A binder for a helical surface has a chemical balance to strike. The site considered here, on the protein GrpE from the Parcubacteria group, mixes greasy side chains with charged and polar ones. Covering the greasy ones releases water, but covering a charge costs energy unless the binder offers it a partner.

The target sequence: MNKENQNNKTDANQQIDANTTKEQTQDELETCKKLSNEYLNNWKKERADFINYKKDEAKRMETFVGFANEGLILEFLDIIDNLDLAAKHEASAESIKQIIKKTEGVLKKYDVERIKTDRAFNPELHEAVSTTEFLDPLKQGQETTPREDGGEKIEEVRAGYTMHGKVIRPARVKIVK

The starting design, a 63-residue minibinder: DLIPALIEILRELIDFLAKSLSDGDDDDDVGSKSRRRFLSKIIQKLEKFLEKLKERERRRRSS

Predicted complex (target, then binder):
Amino acid sequence: MNKENQNNKTDANQQIDANTTKEQTQDELETCKKLSNEYLNNWKKERADFINYKKDEAKRMETFVGFANEGLILEFLDIIDNLDLAAKHEASAESIKQIIKKTEGVLKKYDVERIKTDRAFNPELHEAVSTTEFLDPLKQGQETTPREDGGEKIEEVRAGYTMHGKVIRPARVKIVK
Amino acid sequence: DLIPALIEILRELIDFLAKSLSDGDDDDDVGSKSRRRFLSKIIQKLEKFLEKLKERERRRRSS
Repeated sequence: MNKENQNNKTDANQQIDANTTKEQTQDELETCKKLSNEYLNNWKKERADFINYKKDEAKRMETFVGFANEGLILEFLDIIDNLDLAAKHEASAESIKQIIKKTEGVLKKYDVERIKTDRAFNPELHEAVSTTEFLDPLKQGQETTPREDGGEKIEEVRAGYTMHGKVIRPARVKIVK
Repeated sequence: DLIPALIEILRELIDFLAKSLSDGDDDDDVGSKSRRRFLSKIIQKLEKFLEKLKERERRRRSS
């Protein structure tokens, strides 16, 4: 009976002597450190994921709130089109352009921005309506400069707008060769 | 709030266009008459939209 207990002390469960016990304790400490570091890294990853989730959710909520006025903005843009036409009639054109610019500044406070047309045609932002053969007579002969980046030159026919980065109305453009 | 900002912009636009229309009454040429008709049409559209915004704002405040 006592030898069986001593044999258990000296067999596989008793392979530990003073040097082995010191080495086993050191291995357990190193394993604990590795596990602790893994938990810390996992926690950092989960924290980063949660922070990113919160950012995405806040952006999504901001977008929903921002689009509550989309219908009113679209109605107002129809009126802005009339102001653009007034500017083309040349009388008081500079003053009308200043008012349009002021109006666009207020719209920008609500993340409504005019789509730029000083660049190459982009079907995500622009809608093509004609070729150069149908140019405004006042602009005829001025539309021959190709773009330096190799894209087709465009001219704005009707302003387009984005709201919170989403195209709510594409710019109508004509492509100029 | 967006609606009060739009109301103020519309008031400024209408006042400017009405003044521009009044200042142009001295000209009798064909271009001046065409400009006056065009501006009057824009003013009418602006006033119609302004009243629409005022009605929406009134309902919000009364509720």

Every structure and outcome below is a model's prediction, and none has been checked by experiment. Each candidate adds substitutions to the reference, the best binder so far, and is compared with it. The first reference is the starting design, which the model cannot place on GrpE with confidence.

Should we expect Leu2Ser + Leu53Phe to boost binding? No, a decline is predicted. The binder gets a small polar residue in its first helix and an aromatic ring in its second. Neither version docks convincingly, so contacts cannot explain the difference, and the reference stays.

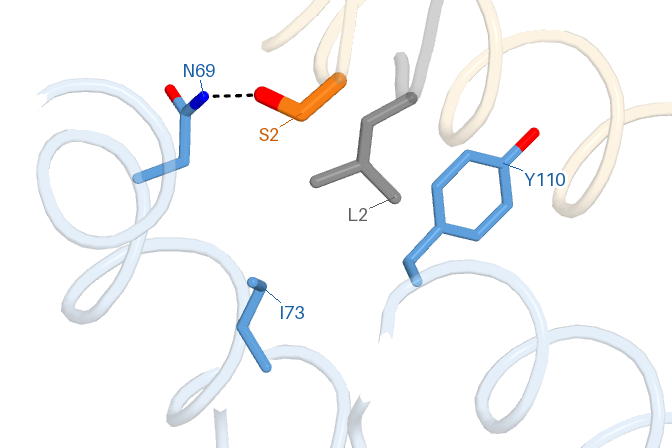
Leu2Ser near GrpE's Asn69, Ile73 and Tyr110, with the old side chain in gray, the new one in orange and target residues in blue. Throughout, dashed lines are the polar contacts of just the one model drawn; the description keeps to bonds found in a majority of the models.

What is the predicted consequence of Glu12Lys + Phe49Pro? Decline. The pair reverses a charge in the first helix and puts proline in the second. Proline lacks the backbone hydrogen a helix relies on, making it a plausible culprit, but the two changes come together and the pose remains uncertain.

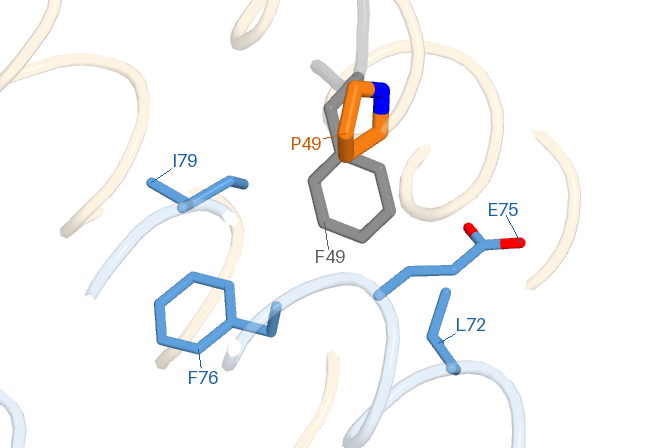
Phe49Pro with target residues Leu72, Glu75, Phe76 and Ile79.

How does Ile9Lys + Leu53Ile affect the thermodynamic favourability of binding? It goes down in the model. One hydrophobic residue becomes charged, and another gains a branch near the backbone, which helices tolerate less well. With no reliable complex to inspect, we cannot blame either one.

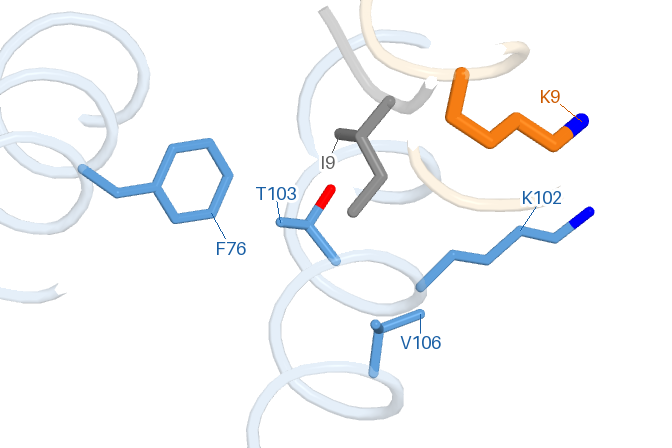
Ile9Lys with target residues Phe76, Lys102, Thr103 and Val106.

How would we describe the impact of Ser20Ala on binding? Negligible, most likely. Removing a hydroxyl from the first helix leaves a similarly small side chain, and the binder still has no settled position. The starting design remains the reference.

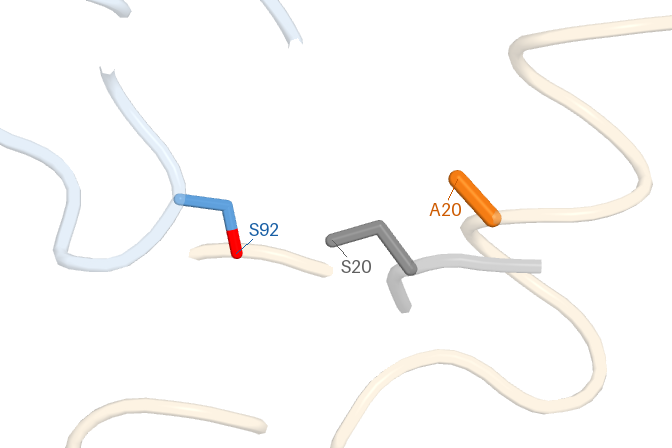
Ser20Ala beside the target's Ser92.

Is Leu2Lys + Phe49Tyr likely to boost binding? No, expect a decline. Both substitutions add polarity, a charge in the first helix and a hydroxyl in the second. There are again no trustworthy contacts to say whether that is the reason.

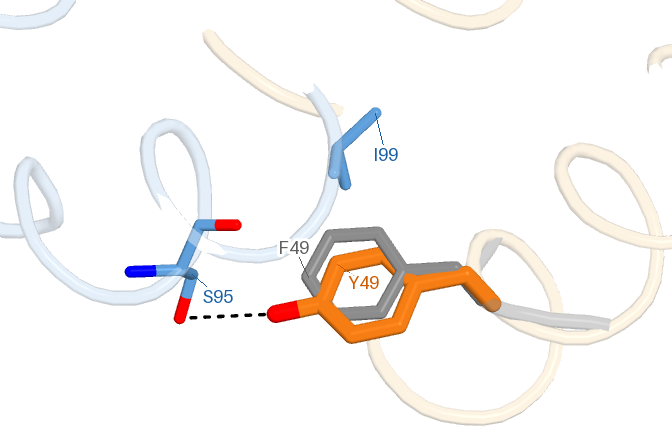
Phe49Tyr with the target's Ser95 and Ile99, the old binder laid onto the new pose.

What verdict sums up the modelled effect of Leu10Phe + Leu39Lys + Ile42Arg? Decline. The first helix gains bulk while the second trades two hydrophobic residues for positive charges. That could disturb the binder's own packing as well as an interface, but the uncertain pose leaves the cause open.

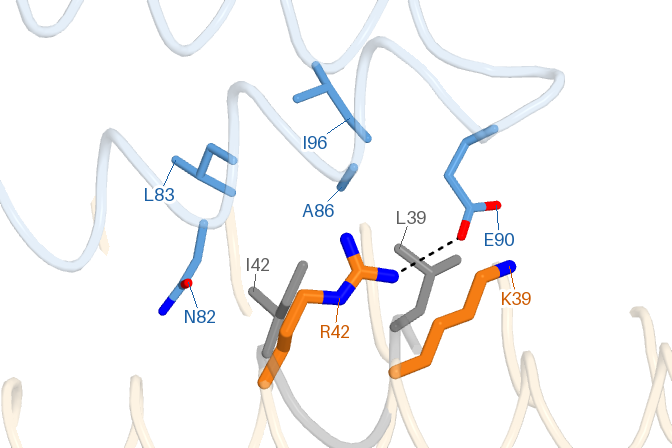
Ile42Arg and Leu39Lys with target residues Asn82, Leu83, Ala86, Glu90 and Ile96.

What happens to the favourability of binding with Phe16Asp? It is predicted to rise sharply. The binder now takes up a well-defined position, with Asp16, in its first helix, resting against the target's Ile99 and forming a salt bridge with the target's Lys102. A phenyl ring cannot offer that lysine an opposite charge, so a reasonable inference is that the new pairing helps fix the helix in place. This candidate becomes the reference.

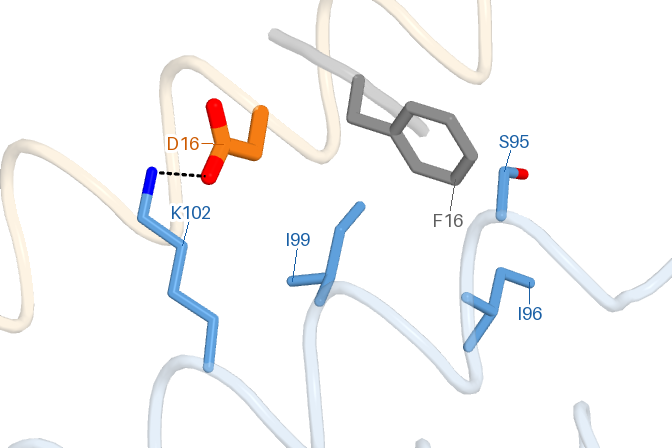
Phe16Asp with target residues Ser95, Ile96, Ile99 and Lys102.

What impact should Leu6Val + Leu10Glu have on binding? Strongly negative, most likely. In the reference, these first-helix leucines lie against GrpE, Leu6 on Ile73 and Leu10 on Phe76. With one shortened and the other charged, the model can no longer place the binder. This patch appears to need hydrophobic cover, though we cannot divide the damage between the two substitutions.

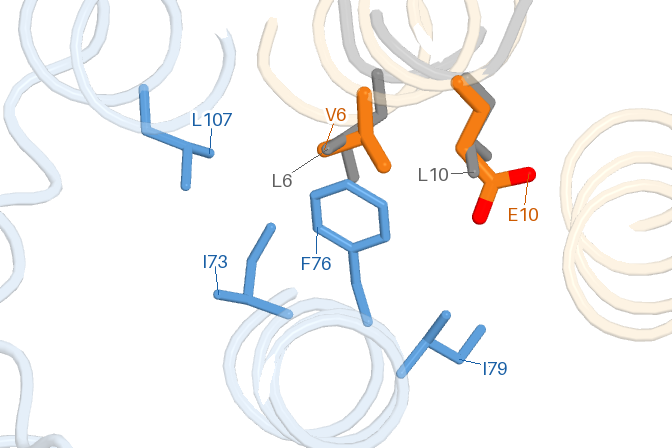
Leu6Val and Leu10Glu with target residues Ile73, Phe76, Ile79 and Leu107.

Should we expect a boost from Phe38Trp? No, the model predicts essentially no change. Phe38, in the second helix, touches the target's Asn82 and Ala86. The larger tryptophan keeps Ala86 and exchanges Asn82 for His89, which looks like an even trade. The reference keeps its phenylalanine.

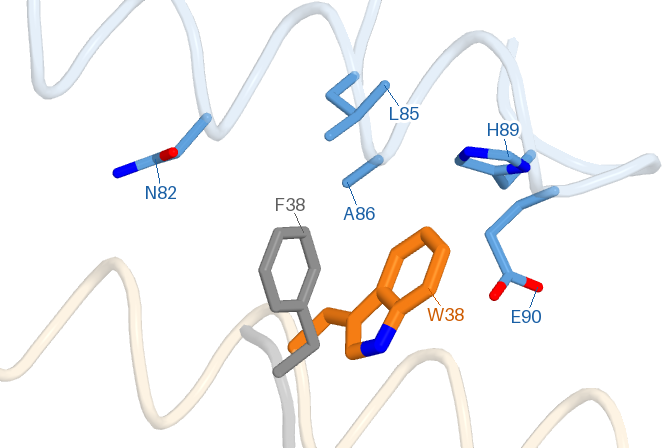
Phe38Trp with target residues Asn82, Leu85, Ala86, His89 and Glu90.

What is Ser20Ile predicted to bring? Improvement. The binder's serine makes a hydrogen bond to the target's Ser95, whereas isoleucine nestles against Ser95, Ile96 and Ile99. The wider nonpolar contact seems to outweigh both the lost hydrogen bond and a lost contact between the binder's Leu39 and the target's Ile96. Alanine made no difference here earlier, but it is much smaller and was tried before the binder had a stable pose. Ile20 joins the reference.

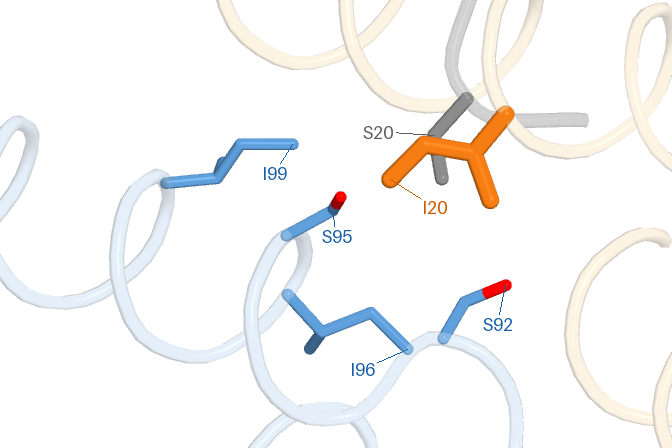
Ser20Ile with target residues Ser92, Ser95, Ile96 and Ile99.

How is the favourability of binding affected by Leu6Arg? It falls steeply in the prediction. The binder's Leu6 now sits against both Ile73 and Phe76 of GrpE, and with arginine there the defined pose disappears. Neither target residue can compensate a buried charge. This time the substitution stands alone, so position 6 itself is clearly sensitive.

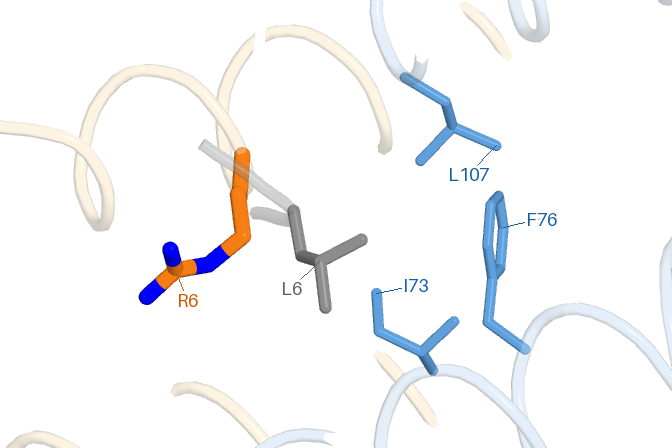
Leu6Arg with the target's Ile73, Phe76 and Leu107, the variant laid onto the earlier design's pose.

How would we describe the impact of Phe49Leu? Negative, most likely. From the second helix, Phe49 spans the target's Leu72, Glu75, Phe76 and Ile79. Leucine holds on to the last three but misses Leu72, and the binder's Ile3 loses touch with Leu72 too. Being hydrophobic is apparently not enough here, and the ring's reach seems to matter.

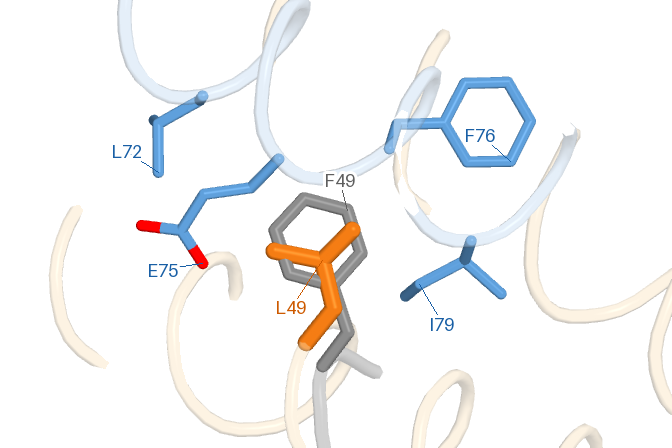
Phe49Leu with target residues Leu72, Glu75, Phe76 and Ile79.

Can we expect Ala5Phe + Leu13Tyr + Ile20Phe to boost binding? No, expect a large decline. All three positions in the first helix already meet GrpE: Ala5 at Tyr110, Leu13 at Phe76 and Leu83, and Ile20 at Ser95, Ile96 and Ile99. With three aromatic rings in their place, the binder no longer docks reliably. Crowding is a likely explanation, although no single ring can be held responsible.

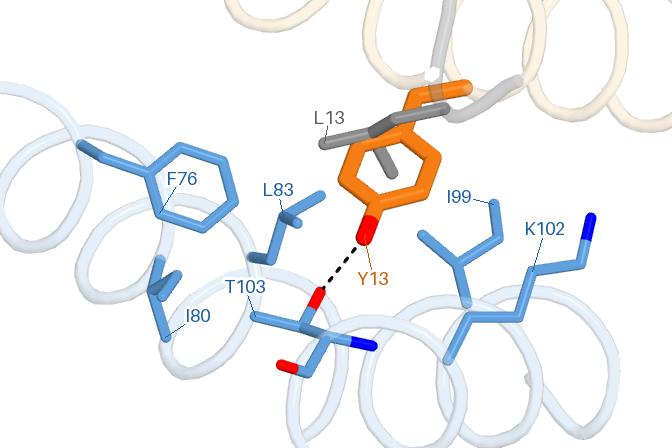
Leu13Tyr with target residues Phe76, Ile80, Leu83, Ile99, Lys102 and Thr103.

Which word describes the predicted result of Gly31Asp + Arg35Ala + Lys45Arg? Improvement. All three lie in the second helix, where position 31 has no lasting contact with GrpE in either form. Arg35 leans on the target's Ala91, while its alanine replacement only grazes His89. Position 45 meets the target's Ile79 as either lysine or arginine, and the binder's Phe38 picks up a contact with Leu85. These modest shifts do not single out a cause, and all three substitutions enter the reference.

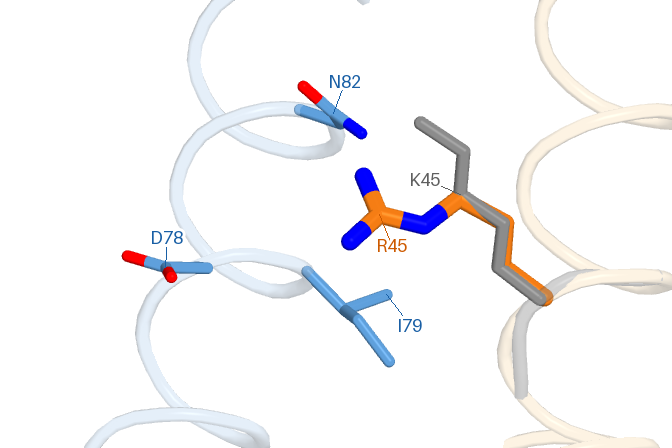
Lys45Arg with target residues Asp78, Ile79 and Asn82.

What does Asp1Asn + Arg56Ile do to the favourability of binding? It goes up, according to the model. Residue 1, at the binder's tip, makes no steady contact before or after. Residue 56, in the second helix, rests on the target's Leu72 in both versions. Isoleucine is a more natural neighbour for leucine than charged arginine, which may explain the gain, but it is never tried alone. Both substitutions are carried forward.

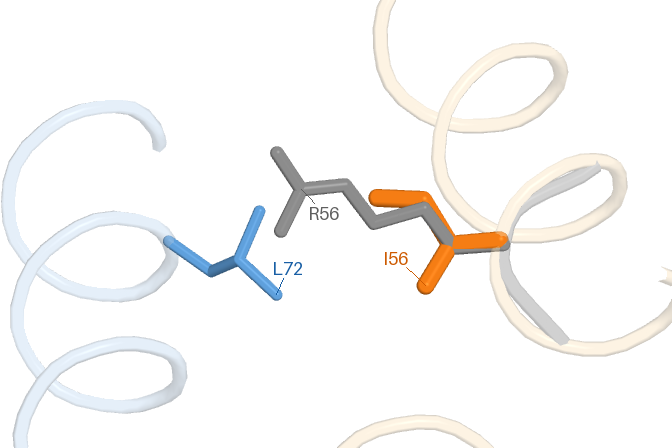
Arg56Ile beside the target's Leu72.

What is the likely impact of Phe38His on binding? Negligible. The binder's Phe38 lies against the target's Leu85 and Ala86, while histidine instead touches Glu90 and forms a hydrogen bond with it. A polar interaction seems to stand in for a nonpolar one at little net cost or benefit, and the reference is unchanged.

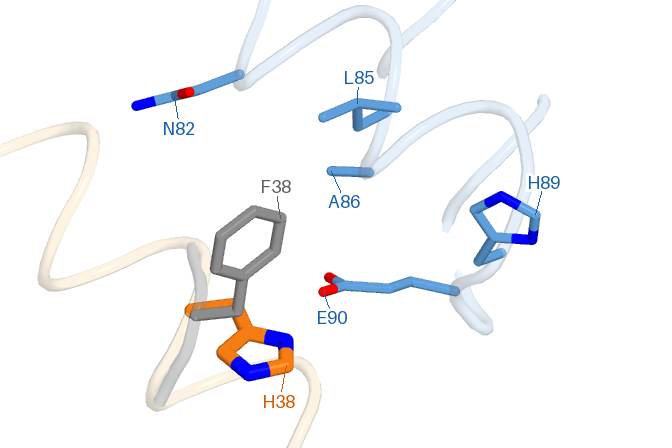
Phe38His with target residues Asn82, Leu85, Ala86, His89 and Glu90.

Should Ala18Gln + Phe38His + Ser62Ala boost binding? No, expect little change. His38 again gives up the target's Leu85 and Ala86 for a hydrogen bond to Glu90. Binder positions 18 and 62, one in each helix, have no persistent contact with GrpE either way, which fits a neutral result. None of the three is kept.

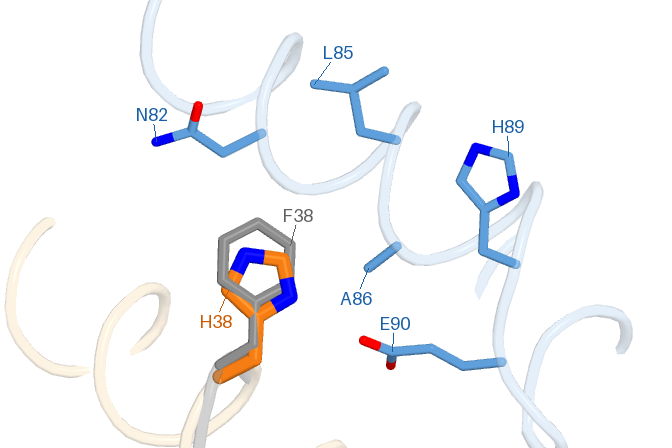
Phe38His, from the triple substitution, with target residues Asn82, Leu85, Ala86, His89 and Glu90.

What does the model predict for Ile42Thr + Lys52Tyr? Decline. In the second helix, Ile42 contacts the target's Asn82 and Leu83, and the smaller, more polar threonine retains only Leu83. Lys52 forms a salt bridge with the target's Glu75, whereas tyrosine merely brushes Leu72. Either loss, or both, could account for the result.

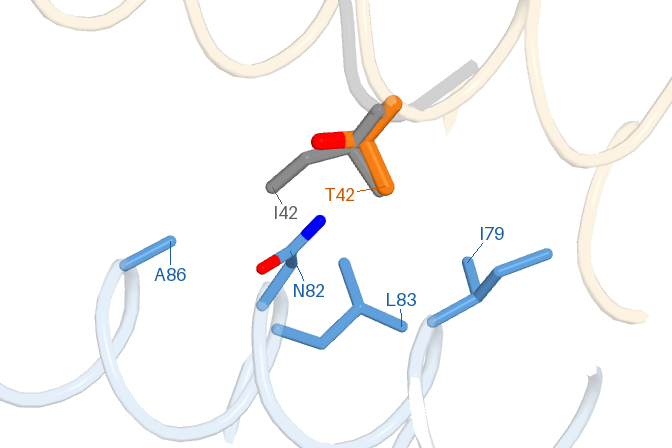
Ile42Thr with target residues Ile79, Asn82, Leu83 and Ala86.

How does Phe38His + Arg45Gln affect the favourability of binding? It is about unaffected in the prediction. In place of the phenylalanine's packing against the target's Leu85 and Ala86, His38 makes only glancing contact with Asn82, Ala86 and Glu90. Gln45 preserves the arginine's contact with Ile79 and adds a hydrogen bond to Asn82. The changes may offset each other, or both positions may simply be tolerant. The reference stays.

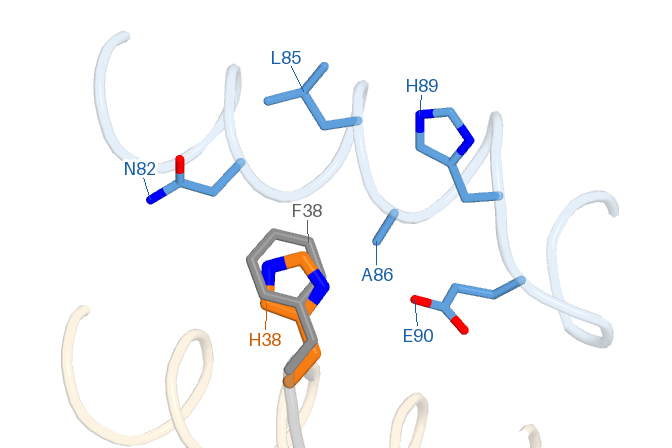
Phe38His, as paired with Arg45Gln, with target residues Asn82, Leu85, Ala86, His89 and Glu90.

The best design overall carries Asp1Asn + Phe16Asp + Ser20Ile + Gly31Asp + Arg35Ala + Lys45Arg + Arg56Ile. It is predicted to bind far better than the starting design, with a confidently modelled interface.

Its sequence: NLIPALIEILRELIDDLAKILSDGDDDDDVDSKSARRFLSKIIQRLEKFLEKLKEIERRRRSS

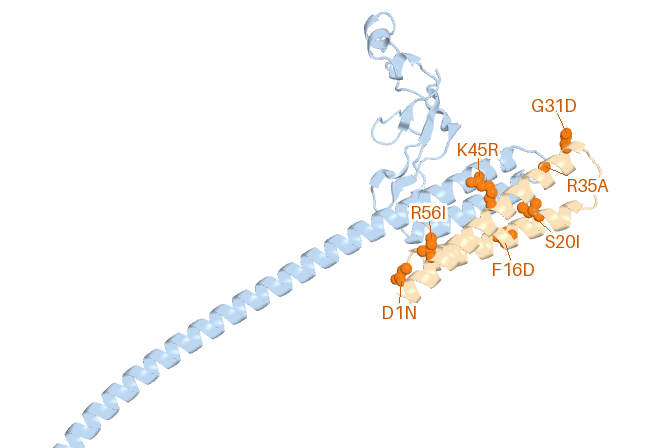
The whole final complex, with GrpE in pale blue, the binder in pale orange and the side chains that differ from the start as orange spheres.

For this target, the predictions favor a hydrophobic face spread over two helices. The binder's Leu6, Ile9, Leu10, Leu13, Leu46 and Phe49 gather around GrpE's Phe76. The binder's Ile3, Phe49, Leu53 and Ile56 cover the target's Leu72, while Leu17 and Ile42 meet its Leu83. Single substitutions support leucine at position 6, the reach of phenylalanine at 49, and isoleucine at 20, against the target's Ile96 and Ile99.

The predictions also favor opposite charges for the target's charged residues. The clearest case is aspartate at binder position 16, which joins Glu12 in pairing with GrpE's Lys102. The binder's Lys52 does the same for the target's Glu75, though its contribution is not isolated. Position 38 is forgiving, accepting phenylalanine, tryptophan or histidine. The modelled results argue against putting charges into the hydrophobic face, shrinking the side chains that cover it, or loading the first helix with several bulky rings at once.